Engineer: Which surface of the target does this antibody Fv cover?

Analyst: A patch of helices and connecting loops on a carrier domain-containing protein from Actinomycetes.

Engineer: These are the starting sequences.

Target: MTAAMSRDTAETTVRTALRGFAPESYLRAVSEDDSLRATLELDSIDYLTFIERLSAARGARIEEDDYPRLATIRSCVDFLTER

Starting design: VH: EVQLVQSGAEVKKPGASVKVSCKASGYSFTTSNFHWVRQAPGQGLEWIGYIDLILGLPTYARKFQGRVTMTADTSTSTVYMELSSLRSEDTAVYYCAREPEERPGVIAYWGQGTLVTVSS VL: DVQVTQSPSSLSASVGDRVTITCRSSQSYPKPKFKNTASWYLHKPGKAPQLLIYETSKLASGVPDRFSGSGSGTDFTLTISSLQPEDFATYYCQQELMDLYTFGQGTKVEIK

The predicted pose of the binder on its target:
């Protein structure tokens, strides 16, 4: 089957999926271990929009049980590069 | 070293469409975001929009919403901007530009420009 | 719609002069932790625009340090400390707000 996304591609995907929620200068400064919801003050709709963007890039739906794993850039990258 | 090479000048009649191409070389294409910016004679720079190649999602300036379509062809490392329902005020030099991978949101690398002339 | 206004629209200067151009955004981010920034471009006829400054004050690669940027809130400044012959051009500020990009109307710097 298709090879897993590389970590570099995954990080770019995660950061691109955050565009529009904050100024680009602020987004560039987000540490990979920062809480995305707290740091960017995402409401529930914003967070679901982010999840939908990751689902589209990944080519597969992200299940609600996996949402807690998508709290930081690092954990999103880990999730996207799994398998 | 990244280079952006655009298609040649175009002459169009009002009401027609134009599709300008921008070929990227010397770089991974699929992780880039590409902007289109134009300059009409005697005017300043005007942002048209950008396309995100990772998500495949364009974002357009409100002024151009409904008339512009941005697409990409990964097999040829080329992005396109199509502008429809052309008017004389669409006469301009159209630039493609790219964000550096390490500096998203920064419009740093520019093509040479494509003159589009719309005249009766 | 965000409006980005530069001042002055044009100026005449001599080699060696200190030049200051200002840029104002009509809007800012509503959340206090999010701050507007500006980028600055140099544009000469027949050439592509060249990035000078990004994130208000950071020099782009290869840009001489006679160029500097500053600002906060909605007001931003490009300064050229000692104008050189190659600096006669039109300068644009550009701002990004909520993933939309807006250029100012430009400032033409002409030889006196």
């Amino acid at each position: 089957m298709t090879a897993a996304m590389s970590r570099d591609t995954a990080e770019t995907t995660v950061r691109t999926a955050l565009r529009g929620f904050a100024p680009e200068s602020y987004l560039r400064a987000v540490s990979e271990d920062d809480s995305l919801r707290a740091t960017l003050e995402l409401d529930s709709i914003d967070y679901l929009t982010f999840i939908e963007r990751l689902s589209a890039a990944r080519g597969a739906r992200i299940e609600e049980d996996d949402y807690p794993r998508l709290a930081t850039i690092r954990s999103c990258v880990d999730f996207l590069t799994e398998r | 070293e990244v280079q952006l090479v655009q298609s040649g000048a175009e002459v169009k009649k009002p009401g027609a469409s134009v599709k300008v191409s921008c070929k990227a070389s010397g770089y991974s294409f699929t992780t880039s975001n590409f902007h289109w910016v134009r300059q009409a004679p005697g005017q300043g720079l005007e942002w048209i929009g950008y396309i995100d190649l990772i998500l495949g999602l364009p974002t357009y300036a409100r002024k151009f919403q409904g008339r512009v379509t941005m697409t990409a062809d990964t097999s040829t490392s080329t992005v396109y901007m199509e502008l429809s329902s052309l008017r004389s005020e669409d006469t301009a030099v159209y630039y493609c530009a790219r964000e550096p991978e390490e500096r998203p949101g920064v419009i740093a690398y520019w093509g040479q420009g494509t003159l589009v002339t719309v005249s009766s | 719609d965000v409006q980005v206004t530069q001042s002055p629209s044009s100026l005449s200067a001599s080699v060696g002069d200190r030049v200051t151009i200002t840029c104002r955004s009509s809007q800012s981010y509503p959340k206090p932790k999010f701050k507007n920034t500006a980028s600055w471009y140099l544009h000469k006829p027949g050439k592509a625009p060249q990035l000078l400054i990004y994130e208000t004050s950071k020099l782009a690669s290869g840009v001489p340090d006679r160029f500097s940027g500053s600002g906060s809130g909605t007001d931003f400044t490009l300064t050229i400390s000692s104008l050189q012959p190659e600096d006669f051009a039109t300068y644009y500020c550009q701002q990004e707000l909520m993933d939309l990009y807006t250029f100012g109307q430009g400032t033409k710097v002409e030889i006196k």

Analyst: All structures and binding effects here are computed predictions, with no laboratory measurement behind them. Binder residues are marked HC for heavy chain or LC for light chain, and unmarked residues are the target's. Numbering runs sequentially along each chain. Each trial is compared with the reference, the best design so far.

Engineer: Is the target predicted to be bound less tightly after HC p.Tyr50Glu + HC p.Val106Glu?

Analyst: No, about equally tightly in the prediction, so the reference stays. HC Tyr50 hydrogen-bonds to Arg19 and lies against it, whereas glutamate forms a salt bridge there. HC Glu106 bridges to Arg28, which valine only grazes, and LC Asp99 loses contact with Gly20. The new charge pairs may only repay the lost contacts and the cost of shedding water.

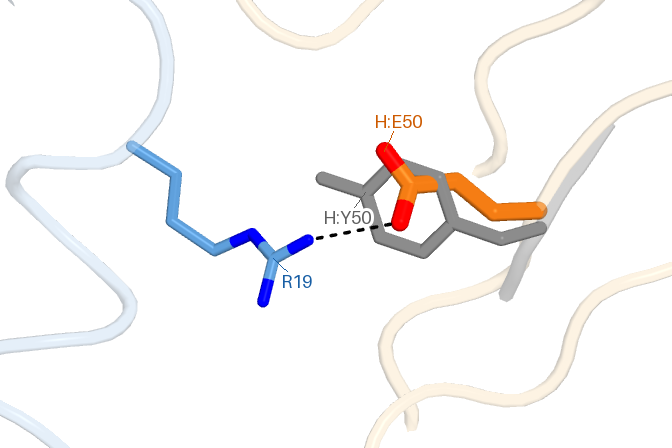
HC p.Tyr50Glu beside target Arg19, with the old side chain gray, the new one orange and the target residue blue. Here and below, any dashes link polar atoms that lie close in one sampled model; the text counts only contacts that most of the models share.

Engineer: Can you tell me whether predicted binding gets worse or better with HC p.Thr31Asp?

Analyst: Most likely neither, and the mutation is dropped. HC Thr31 just brushes Thr12 and aspartate finds no lasting partner, so little seems to be at stake.

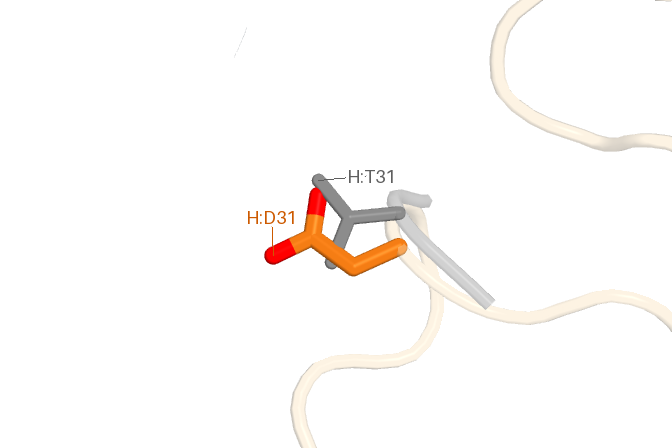
HC p.Thr31Asp, with no target residue close enough to draw.

Engineer: True or false: LC p.Lys33Phe would cost some predicted binding.

Analyst: True, predicted binding is lost, so lysine stays. In the first light-chain loop, LC Lys33 rests against Tyr26 and Glu41, salt-bridges to Glu41 and hydrogen-bonds to the Thr39 backbone. The variant has no reliable pose, but phenylalanine can make neither polar bond, which plausibly explains the loss.

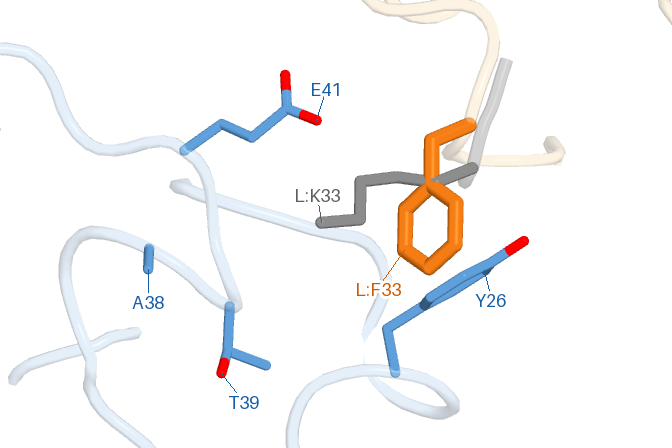
LC p.Lys33Phe with target Tyr26, Ala38, Thr39 and Glu41.

Engineer: Will the modelled hold on the target loosen after LC p.Glu55Leu + LC p.Tyr101Arg?

Analyst: Yes, it is predicted to loosen, and neither is kept. LC Glu55 touches Ser25 and pairs with Arg28, while LC Tyr101 hydrogen-bonds to Arg19. The variant's placement is uncertain. Removing an acid beside one arginine and adding a positive charge beside another could both hurt, but this trial cannot separate them.

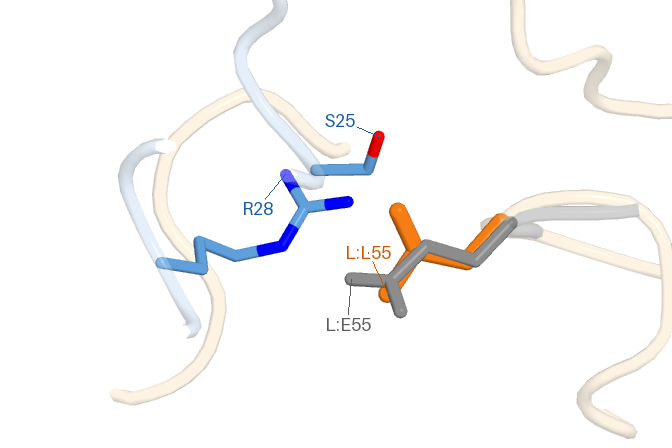
LC p.Glu55Leu with target Ser25 and Arg28, the variant overlaid on the earlier design's pose.

Engineer: Does predicted binding get worse or better with LC p.Tyr29Asn?

Analyst: Worse, most likely, so tyrosine remains. LC Tyr29 lies against Ala22 and Pro23 in a target loop. No dependable pose emerges for the variant, but a small polar amide presumably covers that nonpolar surface less well than a ring.

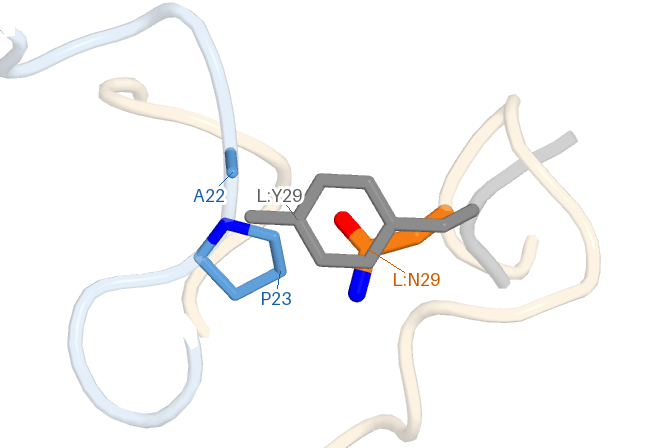
LC p.Tyr29Asn with target Ala22 and Pro23.

Engineer: True or false: HC p.Tyr50Trp would weaken predicted binding.

Analyst: False; predicted binding is retained at about the same level, and the reference stands. Tryptophan still leans on Arg19 but lacks tyrosine's hydrogen bond, while HC Leu55 picks up Ala17. Taken with the glutamate variant, this suggests the position has several workable ways to engage Arg19.

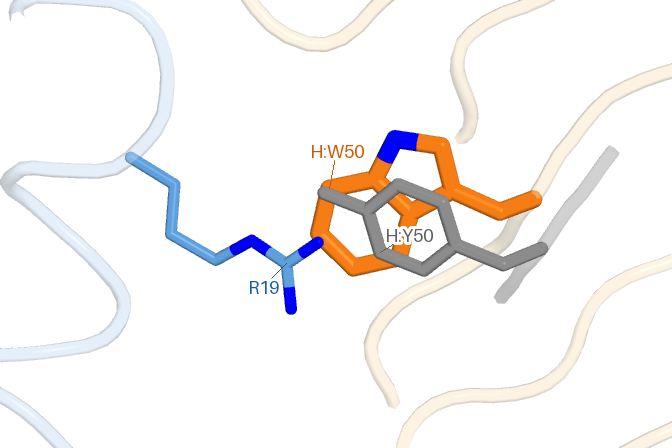
HC p.Tyr50Trp with target Arg19.

Engineer: Is the target expected to be bound less tightly after HC p.Arg103Leu + HC p.Val106Gln?

Analyst: No, more tightly by prediction, and this becomes the reference. Both sit in the third heavy-chain loop. HC Leu103 grazes Arg28 as arginine does, and HC Gln106 gives up valine's faint contact with it. LC Lys33 gains a hydrogen bond to Tyr26, HC Pro104 loses its backbone bond to Arg28, and LC Asp99 is no longer near the like-charged Glu24. Reduced charge repulsion may help, though neither mutation can be credited alone.

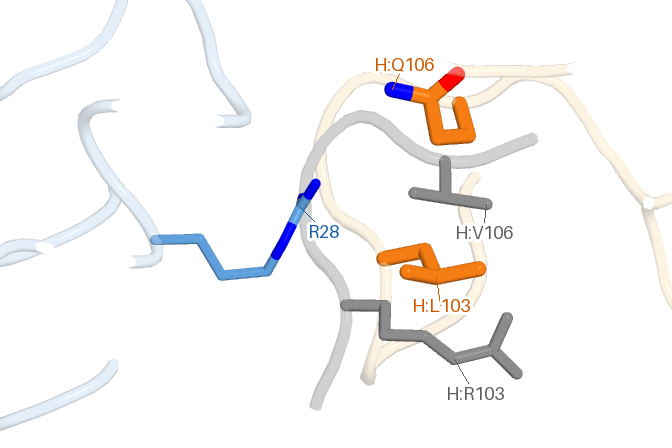
HC p.Arg103Leu + HC p.Val106Gln with target Arg28.

Engineer: Can you tell me whether modelled binding gets worse or better with LC p.Tyr29Asn + LC p.Phe34Leu?

Analyst: Far worse, most likely, so both are discarded. LC Phe34 covers Ala22, Pro23, Tyr26 and Leu40, sharing the first two with LC Tyr29. The variant cannot be placed with confidence. The drop exceeds that of LC p.Tyr29Asn alone, hinting that both rings matter, although the reference differs between those trials.

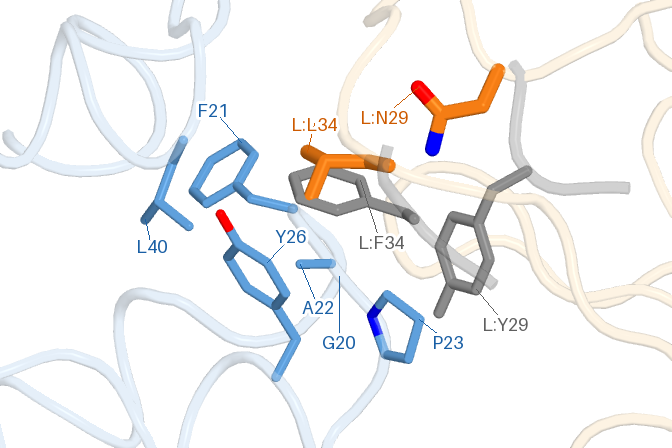
LC p.Tyr29Asn + LC p.Phe34Leu with target Gly20, Phe21, Ala22, Pro23, Tyr26 and Leu40.

Engineer: True or false: HC p.Thr30Ser + LC p.Leu97Tyr would cost some computed binding.

Analyst: False; the design gains predicted binding and becomes the reference. Neither position holds a steady target contact before or after. Elsewhere, HC Asp52 meets Thr16 and LC Glu96 hydrogen-bonds to the Glu24 backbone. However, LC Asp99 nears Glu24 again, LC Tyr29 leaves Ala22, and LC Lys33 loses its bond to Tyr26. These mixed changes do not clearly explain the gain.

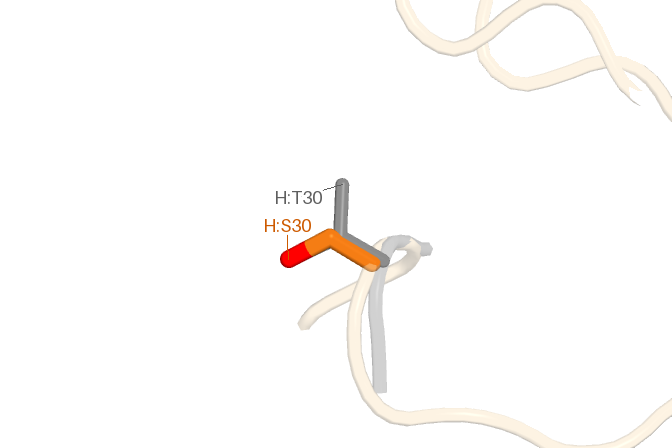
HC p.Thr30Ser, with no target residue near enough to show.

Engineer: Will the target be held less tightly in the model after HC p.Asn33Tyr + HC p.Leu55Gln?

Analyst: Yes, far less tightly by prediction, and the reference is unchanged. HC Leu55 nestles against Thr16, Arg53 and Ala57. Glutamine keeps only Thr16 of these, hydrogen-bonding to it and to Arg19. HC Tyr33 reaches Arg28, whereas asparagine skims Arg19. The pose shifts, adding polar bonds elsewhere but undoing the packing of HC Tyr50 on Arg19, HC Asp52 on Thr16 and HC Ile54 on Thr12. Extra polar bonds apparently cannot replace that fit, whichever mutation disturbs it.

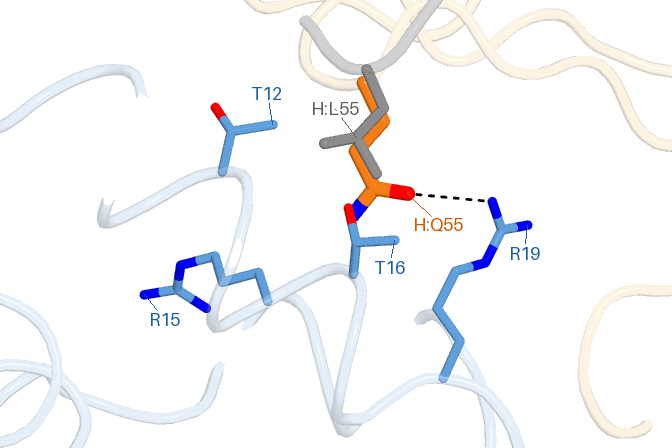
HC p.Leu55Gln with target Thr12, Arg15, Thr16 and Arg19, the old binder overlaid on the new pose.

Engineer: Is predicted binding worse or better with HC p.Ile54Val + LC p.Tyr29Lys?

Analyst: Far worse, most likely, so neither carries forward. HC Ile54 contacts Thr12 and Thr13, while valine contacts Thr12 and Thr16. LC Lys29 loses tyrosine's hold on Pro23 and finds no replacement. LC Lys31 gains bonds to Asp46 and the Phe21 backbone, but LC Lys33 loses its Tyr26 contact and Glu41 salt bridge, and HC Asp52 leaves Thr16. Losing the ring is a plausible cause, though valine may contribute.

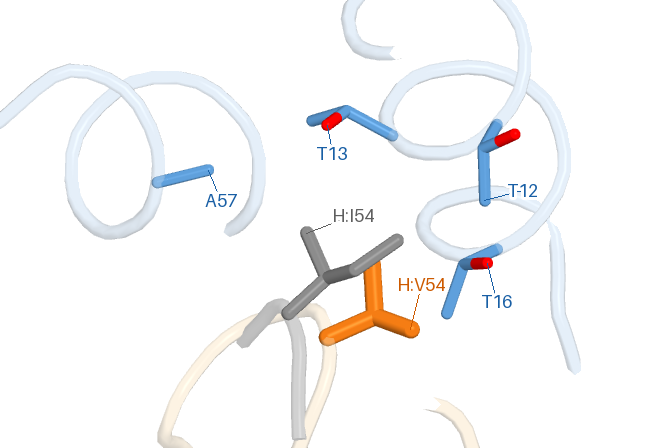
HC p.Ile54Val with target Thr12, Thr13, Thr16 and Ala57.

Engineer: True or false: HC p.Asp52Pro would give up some predicted binding.

Analyst: False; it gains predicted binding, making this the reference. Proline sits against Thr16 just as aspartate does. HC Ile54 now also reaches Thr16, and LC Tyr29 regains Ala22. Glu24 loses both its backbone bond with LC Glu96 and its unfavorable closeness to LC Asp99. An uncharged, rigid residue may suit this helix face and steady the second heavy-chain loop.

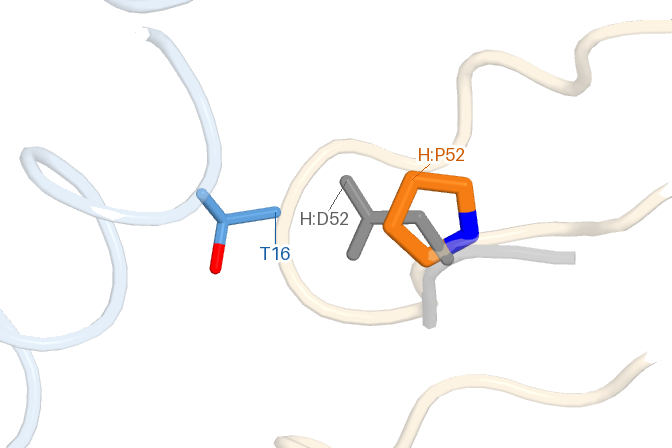
HC p.Asp52Pro with target Thr16.

Engineer: Is the target predicted to be bound less tightly after HC p.Leu57Trp + LC p.Met98Leu?

Analyst: No, about equally tightly in the model, so the pair is set aside. HC Trp57 keeps leucine's contacts with Arg53 and Ala56 and adds target Glu52. LC Leu98, like methionine, hardly reaches Gly20. LC Glu96 recovers its bond to the Glu24 backbone, while LC Tyr29 slips off Ala22. The gains and losses may cancel.

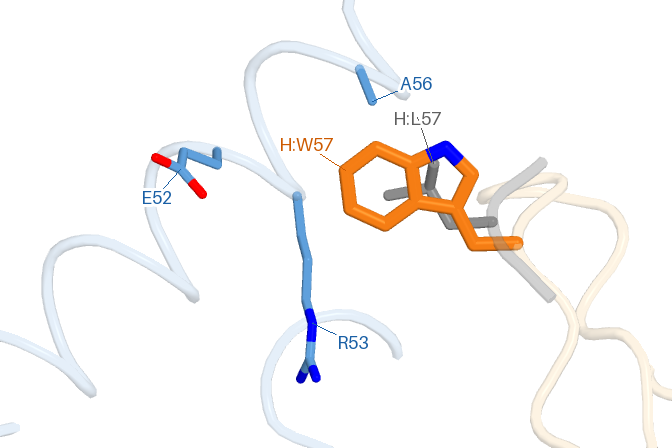
HC p.Leu57Trp with target Glu52, Arg53 and Ala56.

Engineer: Can you tell me whether computed binding gets worse or better with LC p.Tyr29Val + LC p.Asp99Trp?

Analyst: Worse, most likely, and the reference holds. LC Val29 only brushes Pro23, where tyrosine covers both it and Ala22. LC Trp99 lies against Gly20 and Phe21 but forfeits aspartate's salt bridge to Arg19, and LC Glu96 comes near the like-charged Glu24. Either mutation could account for the decline.

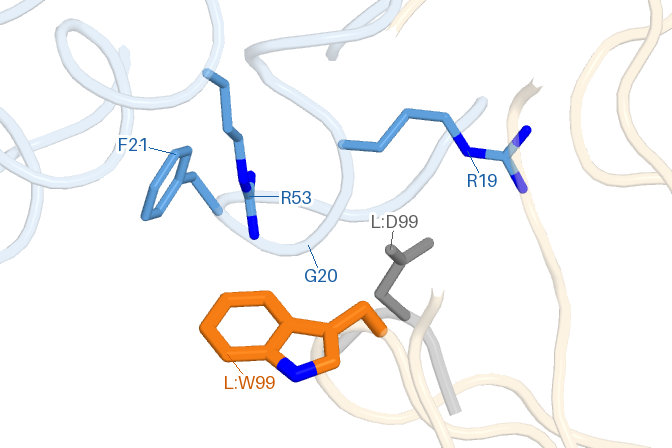
LC p.Asp99Trp with target Arg19, Gly20, Phe21 and Arg53.

Engineer: True or false: HC p.Pro104Asp would cost some modelled binding.

Analyst: False; predicted binding is about the same, and proline stays. Both residues make a backbone hydrogen bond to Arg28. Aspartate adds a salt bridge to Arg19 but sits near Glu24, so repulsion may offset attraction. Meanwhile, HC Glu101 engages Thr12 and LC Glu55 comes off Ser25.

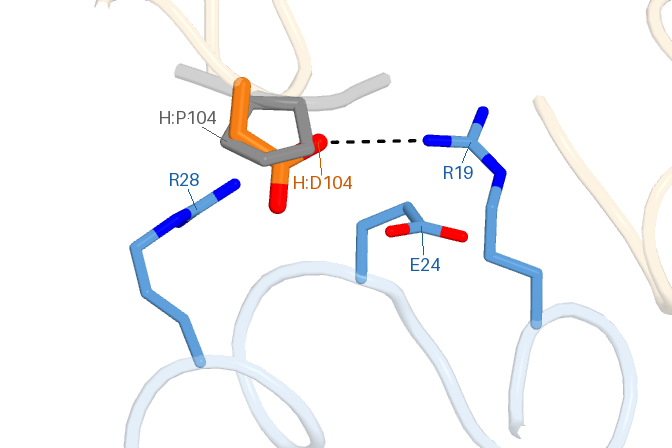
HC p.Pro104Asp with target Arg19, Glu24 and Arg28.

Engineer: Which design ranks best overall?

Analyst: The one carrying HC p.Thr30Ser + HC p.Asp52Pro + HC p.Arg103Leu + HC p.Val106Gln + LC p.Leu97Tyr. It is predicted to bind far better than the start, and its interface is modelled with confidence.

Final design: VH: EVQLVQSGAEVKKPGASVKVSCKASGYSFSTSNFHWVRQAPGQGLEWIGYIPLILGLPTYARKFQGRVTMTADTSTSTVYMELSSLRSEDTAVYYCAREPEELPGQIAYWGQGTLVTVSS VL: DVQVTQSPSSLSASVGDRVTITCRSSQSYPKPKFKNTASWYLHKPGKAPQLLIYETSKLASGVPDRFSGSGSGTDFTLTISSLQPEDFATYYCQQEYMDLYTFGQGTKVEIK

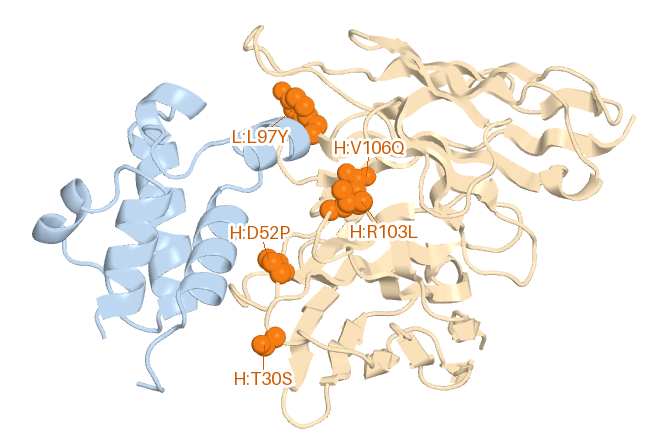
The whole final complex, with the target pale blue, the binder pale orange and side chains that differ from the start as orange spheres.

Engineer: What does this target want from a binder?

Analyst: The predictions favor aromatic rings at LC Tyr29 and LC Phe34 over Ala22 and Pro23, and a positive hydrogen-bond donor at LC Lys33 beside Thr39 and Glu41. They favor surrounding Arg19 with the acids HC Glu99 and LC Asp99, along with LC Tyr101 and the more tolerant HC Tyr50, while the acid LC Glu55 meets Arg28. On the helices around Thr16 and Arg53, they favor the nonpolar HC Pro52, HC Ile54, HC Leu55 and HC Leu57.

Several of these preferences rest on paired mutations or contacts alone. With that caution, the predictions show no clear benefit from extra salt bridges, and they argue against replacing the light-chain rings, removing existing charge pairs or trading nonpolar heavy-chain packing for polar bonds.